Designing an antibody Fv against a schistosome glutathione S-transferase

The target was the N-terminal domain of the class-mu 28 kDa glutathione S-transferase of Schistosoma mansoni.

Target sequence: EHIKVIYFDGRGRAESIRMTLVAAGVDYEDERISFQDWPKIKPTIPGGRLPAVKVTDDHGHVKWMLESLAIARYMAKKHHMMG

Starting Fv, with VH and VL each numbered sequentially: VH: QVQLVQSGAEVKKPGASVKVSCKASGYTSTSAVFHWVRQAPGQGLEWMGRIIPSSGGTKYAPRLQDRVTMTRDTSTSTVYMELSSLRSEDTAVYYCARNDFRPPTPAFYWGQGTTVTVSS VL: DVVMTQSPLSLPVTLGQPASISCKSSQSSEEEVIYYPVNWFQQRPGQSPRRLIYETANRASGVPDRFSGSGSGTDFTLKISRVEAEDVGVYYCMQMQENSDTFGQGTRLEIK

This is the structural model for those sequences.
Amino acid sequence: EHIKVIYFDGRGRAESIRMTLVAAGVDYEDERISFQDWPKIKPTIPGGRLPAVKVTDDHGHVKWMLESLAIARYMAKKHHMMG
Amino acid sequence: QVQLVQSGAEVKKPGASVKVSCKASGYTSTSAVFHWVRQAPGQGLEWMGRIIPSSGGTKYAPRLQDRVTMTRDTSTSTVYMELSSLRSEDTAVYYCARNDFRPPTPAFYWGQGTTVTVSS
Amino acid sequence: DVVMTQSPLSLPVTLGQPASISCKSSQSSEEEVIYYPVNWFQQRPGQSPRRLIYETANRASGVPDRFSGSGSGTDFTLKISRVEAEDVGVYYCMQMQENSDTFGQGTRLEIK
Repeated sequence: EHIKVIYFDGRGRAESIRMTLVAAGVDYEDERISFQDWPKIKPTIPGGRLPAVKVTDDHGHVKWMLESLAIARYMAKKHHMMG
Repeated sequence: QVQLVQSGAEVKKPGASVKVSCKASGYTSTSAVFHWVRQAPGQGLEWMGRIIPSSGGTKYAPRLQDRVTMTRDTSTSTVYMELSSLRSEDTAVYYCARNDFRPPTPAFYWGQGTTVTVSS
Repeated sequence: DVVMTQSPLSLPVTLGQPASISCKSSQSSEEEVIYYPVNWFQQRPGQSPRRLIYETANRASGVPDRFSGSGSGTDFTLKISRVEAEDVGVYYCMQMQENSDTFGQGTRLEIK
């Protein structure tokens, strides 16, 4: 499972997500988006907002998660229950 | 660059089985999934299932899970789809497709299709 | 079981005019924050399908820039900014989920 956390550079909204993944010992890719690049990236992000988490499984299936606090709670629940 | 070549057309009677092969050639990534998709005459695409060639792991469409088996042979870069207890409504073109999903260049390839005719 | 519903099913278009195809997934995420992308495929008469769009909005290699994809939640759109004769064919959306990979019914694009 490959996890990418996508967020605006210099914004702290992704911190709860990153802290949860680190605490769970889960590897993730960190992608920071500048405001200059955002118009090009926005159409590829469901809901058109950051932070977002992209998960790609071993079968090539992609799912996205939005809303920083809800994502952090989901990740904590998933990895705690899976652990 | 990747080509998918499928086995030739088949004519079968109801109740028989058919096994279609799909051989990948060219550069082949390890992060790939093969799908099997069929298309009855004049109709749309119907997903049948997928197989991960590296592990052999499979997932089948619920409507077909009792009759379909997908396998692979990693030494020949070939995947197989076998459909048993054939009925006339199984008459279709059967496609294999390969999803190379690893960044940075995802690619999706289709075989040429294999016509399977089930006639009583 | 996920159902992908396309509209329209038949799309006659005048050459040079825009075209828009809608695809709607029946499955809201079971987790309120989870969203699934779609692929778009084109099947020209007598040919195997080819992928036009992956992950909702990314154009596949070699696909003309008159094709674009968009969407959010469960609603997705494929647009052709100016239809050309070579665009005749059937267009399918496809969504891949953990338990279900599903095609829409197809939209037949014809030149009128």

All structures and binding effects described here were predicted by computer, and none was measured in the laboratory.

The first design introduced VH Arg50→Asn/VL Pro37→Met. The arginine had hydrogen-bonded to target His59 and touched His61, while the proline rested on target Val62. Predicted affinity was essentially unchanged, so the starting Fv remained the template. The asparagine held only His59, and the methionine added target Pro46 and Trp64, so gains and losses may have cancelled.

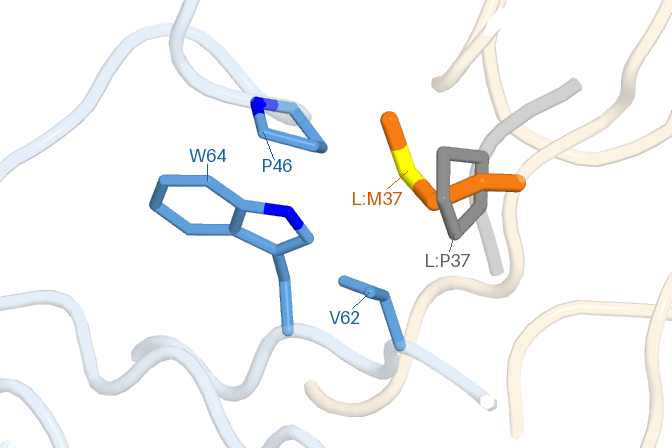
VL Pro37→Met, with the old side chain gray, the new one orange, and target Pro46, Val62 and Trp64 blue. Here and below, any dashes link polar atoms that lie close in one sampled model; the text counts only contacts that most of the models share.

VH Asn99→Phe/VL Asn58→Leu replaced residues that grazed target Gly60 and Thr44, respectively. The modelled interface neither improved nor deteriorated, and the template stayed. Both new side chains met those partners more fully, apparently to little benefit.

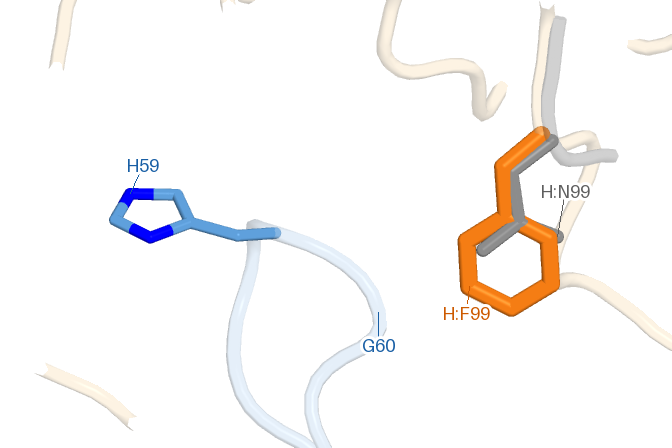
VH Asn99→Phe beside target His59 and Gly60.

In VL Val33→Phe/Tyr35→Phe, the valine had touched target Ala70, and the tyrosine had lain against target Pro46 and Leu66, its backbone hydrogen-bonded to that of Trp64. This design was predicted to bind better and became the template. VL Phe35 preserved the tyrosine's contacts, while VL Phe33 spread over target Met65, Glu67, Ala70, Ile71 and Tyr74 and formed a backbone hydrogen bond with Leu66. Greater nonpolar burial, longer backbone pairing or removal of the hydroxyl could each have helped.

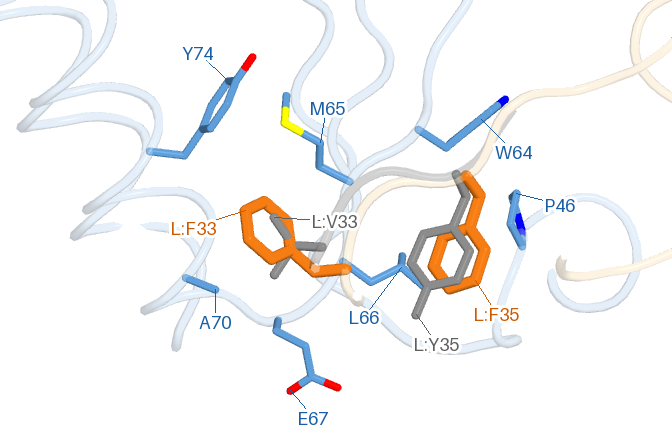
VL Val33→Phe/Tyr35→Phe among target Pro46, Trp64, Met65, Leu66, Glu67, Ala70 and Tyr74.

VH Arg50→Leu removed the arginine that lay against target His59 and His61 and hydrogen-bonded to the former. The change was expected to enhance affinity slightly and was kept. Leucine touched only His59, and may have covered its ring without the cost of drawing a charge out of water.

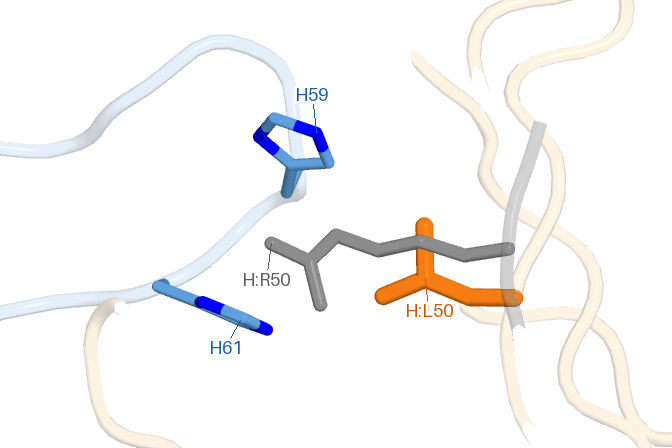
VH Arg50→Leu near target His59 and His61.

Next came VL Phe33→Tyr/Ile34→Val. The phenylalanine had covered the patch around target Ala70, and the isoleucine had met target Lys63, Met65 and Tyr74. With predicted binding about level, neither change was adopted. The tyrosine lost Glu67 and Ile71 and the valine lost Tyr74, but new contacts elsewhere, including VL Glu31 with target Tyr74, perhaps compensated.

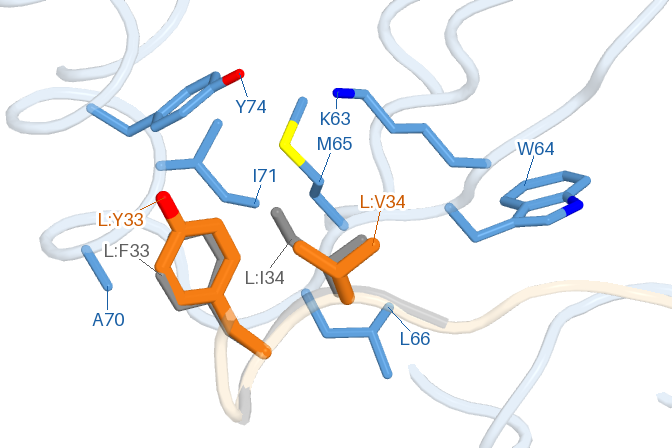
VL Phe33→Tyr/Ile34→Val with target Lys63, Met65, Ala70, Ile71 and Tyr74.

VL Tyr36→Trp/Ala57→Phe enlarged a residue lying along target Lys63 and another that scarcely reached target Pro43. The modelled interface improved, and both changes entered the template. The tryptophan added target Val62, while the phenylalanine settled onto target Thr44 and Pro46. Aromatic rings sit well against proline, which makes that contact a plausible contributor, although the changes were not tested apart.

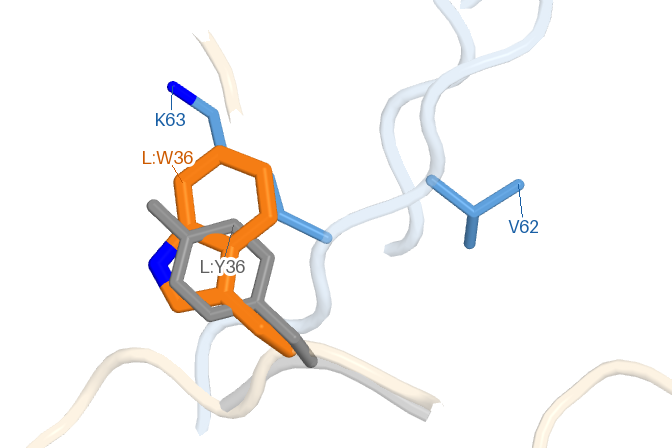
VL Tyr36→Trp beside target Val62 and Lys63.

VL Glu31→Asn neutralized a residue that only brushed target Tyr74. It was expected to reduce affinity and was discarded. The asparagine had no lasting target contact, and VL Phe35 and Pro37 no longer rested against target Trp64. The glutamate may have helped position the loop, since its own faint contact hardly explained the loss.

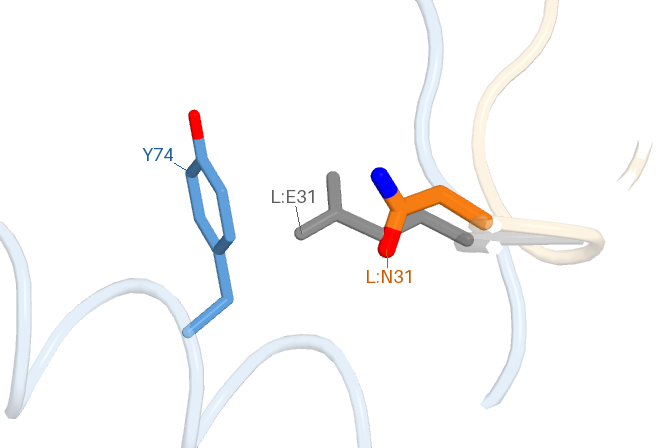
VL Glu31→Asn near target Tyr74.

In VH Lys59→Asn/VL Phe57→Tyr, the lysine had skimmed target His59 and the phenylalanine had covered target Thr44 and Pro46. The design was predicted to bind about as well as the template, which was retained. The asparagine stayed peripheral and the tyrosine kept the same partners, suggesting that the hydroxyl added little.

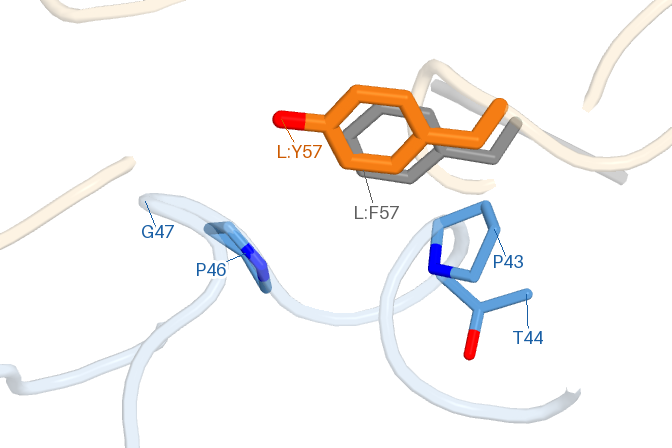
VL Phe57→Tyr with target Pro43, Thr44, Pro46 and Gly47.

VL Trp36→Tyr/Gln97→Leu replaced a ring touching target Val62 and Lys63 and a glutamine with a backbone hydrogen bond to target His61. A slight improvement in the modelled interface made this the new template. The restored tyrosine touched only Lys63, the leucine kept the backbone bond, and VL Asn58 gained target Thr44. The larger ring seemed dispensable, but the contacts did not clearly explain the gain.

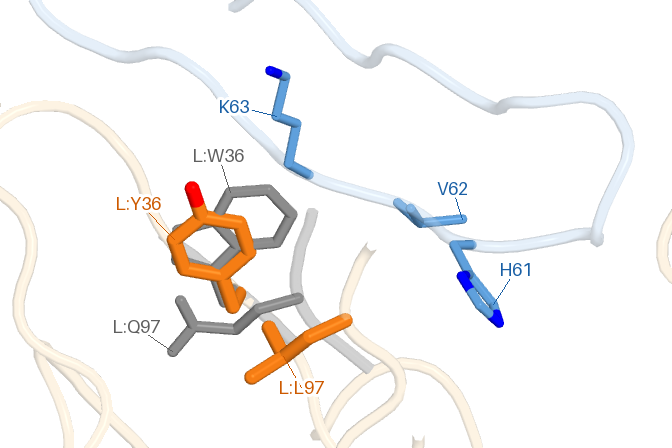
VL Trp36→Tyr/Gln97→Leu along target His61, Val62 and Lys63.

VL Phe33→Leu/Tyr36→Trp altered the ring spanning the target's Ala70 patch and the ring on target Lys63. This pair was predicted to bind worse and was dropped. The leucine kept its backbone bond but lost target Met65, Ile71 and Tyr74, and the tryptophan gained no partner. Either a poorly fitting leucine or the bulkier tryptophan might have been responsible.

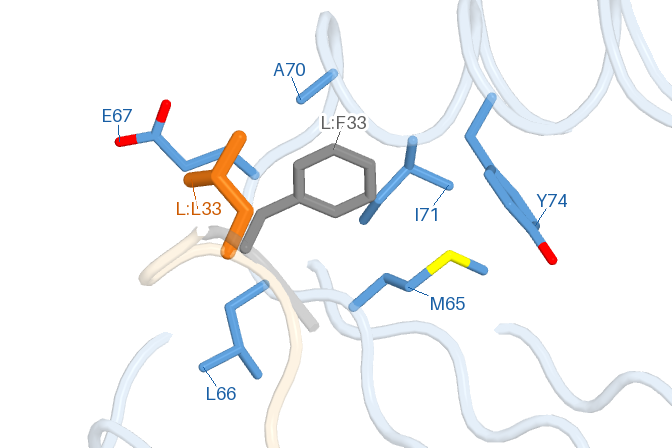
VL Phe33→Leu with target Met65, Leu66, Glu67, Ala70, Ile71 and Tyr74.

The single change VL Phe33→Val took the same ring off target Met65, Glu67, Ala70, Ile71 and Tyr74. Expected affinity hardly moved, and the template kept phenylalanine. Valine retained just Ala70 and the backbone bond to target Leu66. The ring's broad footprint therefore seemed to be worth little in this setting.

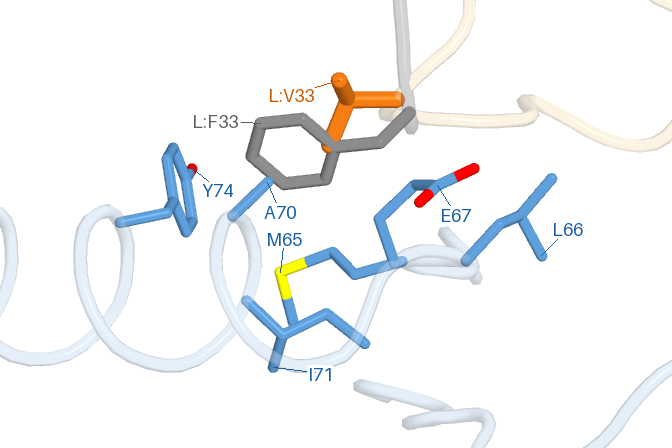
VL Phe33→Val facing target Met65, Leu66, Glu67, Ala70, Ile71 and Tyr74.

VL Phe33→Val/Phe57→Ala removed both that ring and the one on target Thr44 and Pro46. The modelled interface deteriorated, and the template stood. The valine kept only its backbone bond, and the alanine had no stable partner. Because valine alone had been tolerated, the comparison pointed to the loss of VL Phe57, at least when VL Phe33 was also absent.

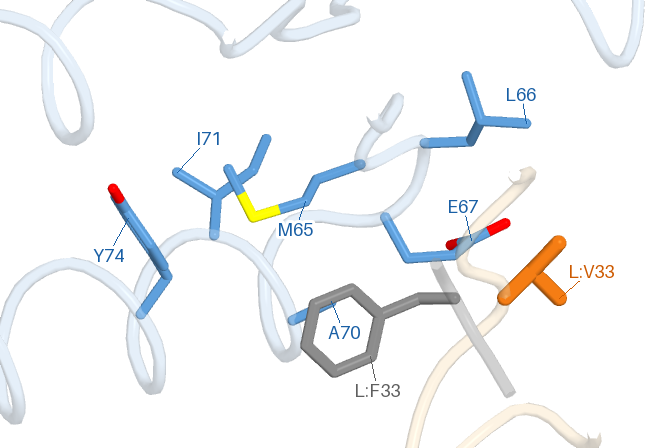
VL Phe33→Val, one change of the pair, with target Met65, Leu66, Glu67, Ala70, Ile71 and Tyr74.

In VL Phe35→Glu/Pro37→Tyr, the phenylalanine had touched target Pro46 and Trp64 and paired with the latter's backbone, while the proline sat against target Val62 and Trp64. The design was predicted to bind far worse and was set aside. The Fv shifted, the glutamate moved to target Lys63, the tyrosine merely grazed Val62, and the backbone bonds to target Trp64 and Leu66 disappeared. Charge at a nonpolar site, added bulk or both probably disrupted the pairing.

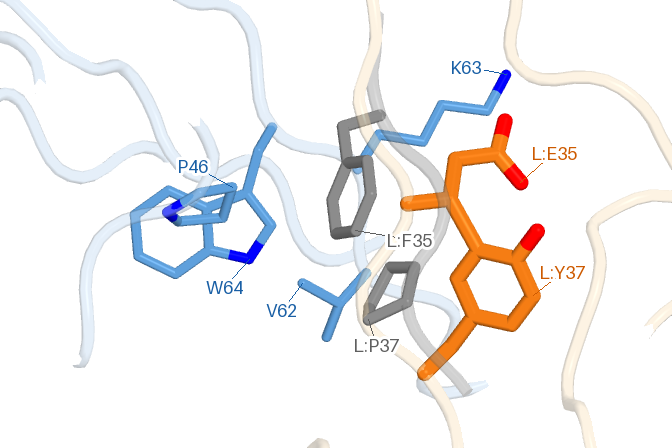
VL Phe35→Glu/Pro37→Tyr with target Pro46, Val62, Lys63 and Trp64.

VL Phe57→Ser/Met96→Ser substituted small polar residues for the ring on target Thr44 and Pro46 and the methionine on target His61. The pair was expected to reduce affinity, though with some doubt, and was not kept. VL Ser96 still met His61 whereas VL Ser57 lost touch with the target, making the missing ring the likelier cost.

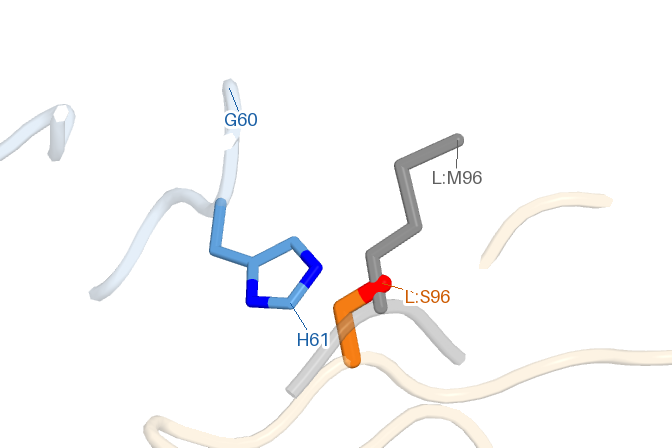
VL Met96→Ser beside target Gly60 and His61.

VH Leu50→Arg/VL Phe33→Val reverted the leucine on target His59 and the ring on the target's Ala70 patch. Predicted binding was much the same, leaving the template in place. The arginine hydrogen-bonded to target His59 and His61, and the valine held Ala70 and its backbone bond. Polar and nonpolar contacts seemed nearly interchangeable beside these histidines.

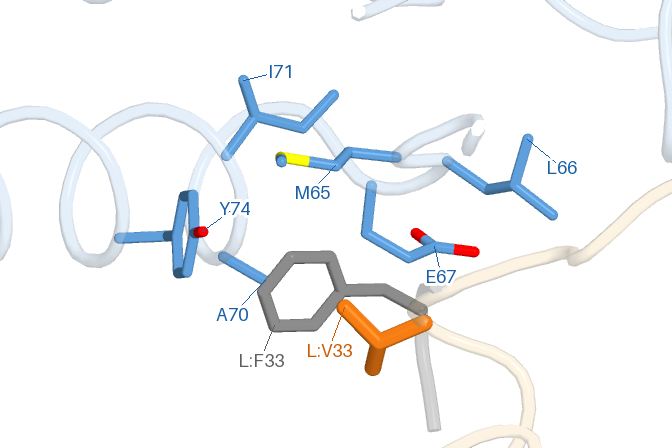
VL Phe33→Val against target Met65, Leu66, Glu67, Ala70, Ile71 and Tyr74.

VL Pro37→Trp/Phe57→Val enlarged the residue on target Val62 and Trp64 and shrank the one on target Thr44 and Pro46. The modelled interface deteriorated sharply, and the changes were rejected. The tryptophan added target Lys54, but the valine only skimmed target Pro43 and Thr44, and VL Met96 lost target His61. Crowding by the tryptophan may have compounded the loss of VL Phe57.

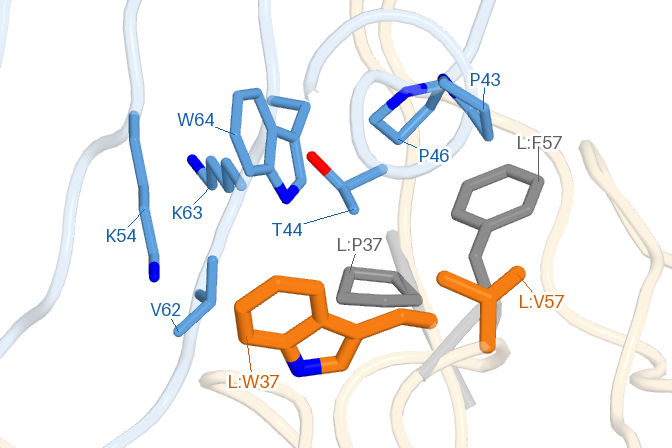
VL Pro37→Trp/Phe57→Val among target Pro43, Thr44, Pro46, Lys54, Val62 and Trp64.

VL Tyr36→Glu/Pro37→Met replaced the ring along target Lys63 and the proline on target Val62 and Trp64. These changes were expected to reduce affinity greatly and were not carried forward. The glutamate formed a salt bridge with Lys63 and the methionine added target Pro46, yet VL Phe33 lost target Met65, Ala70 and Ile71. Since the first design had tolerated this methionine, the glutamate or the combination probably unsettled the loop.

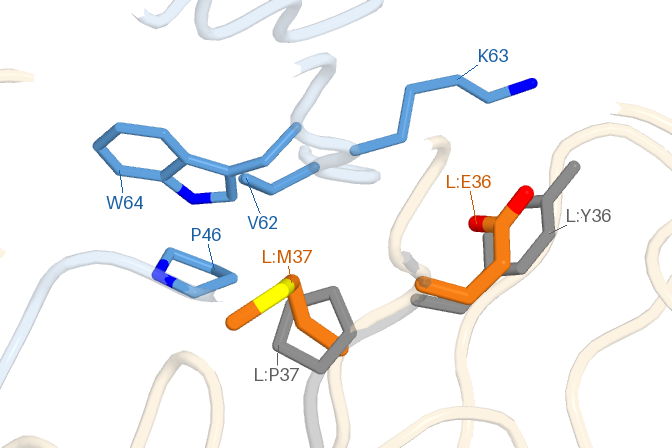
VL Tyr36→Glu/Pro37→Met with target Pro46, Val62, Lys63 and Trp64.

The best design overall carried VH Arg50→Leu and VL Val33→Phe/Tyr35→Phe/Ala57→Phe/Gln97→Leu. It was predicted to bind far better than the starting Fv, with moderate confidence in its modelled interface.

Final sequence: VH: QVQLVQSGAEVKKPGASVKVSCKASGYTSTSAVFHWVRQAPGQGLEWMGLIIPSSGGTKYAPRLQDRVTMTRDTSTSTVYMELSSLRSEDTAVYYCARNDFRPPTPAFYWGQGTTVTVSS VL: DVVMTQSPLSLPVTLGQPASISCKSSQSSEEEFIFYPVNWFQQRPGQSPRRLIYETFNRASGVPDRFSGSGSGTDFTLKISRVEAEDVGVYYCMQMLENSDTFGQGTRLEIK

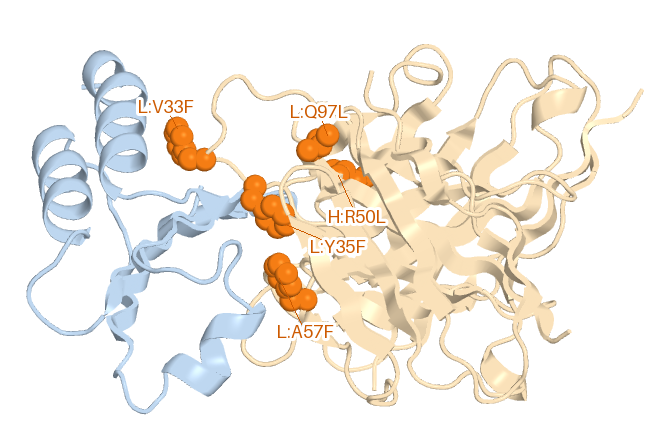
The final complex, with the target pale blue, the Fv pale orange and side chains that differ from the start as orange spheres.

Against this target, the predictions favored a VL loop whose backbone paired with target Leu66 and Trp64 through positions 33 and 35. They favored phenylalanine at VL 35, tyrosine at VL 36 along target Lys63, compact proline at VL 37, and glutamate over asparagine at VL 31. Target Thr44 and Pro46 were best covered by phenylalanine or tyrosine at VL 57. VH Val33, Leu50, Ile52 and Phe101 surrounded target His59, while VL Met96, Leu97 and Asp101 held target His61.

There was latitude at VL 33, which accepted phenylalanine, tyrosine or valine, and at VH 50, where leucine had at most a slight predicted edge. The predictions, drawn here from paired changes, disfavored small residues at VL 57, large aromatics at VL 37 and glutamate at VL 35 or 36, even where it offered a salt bridge.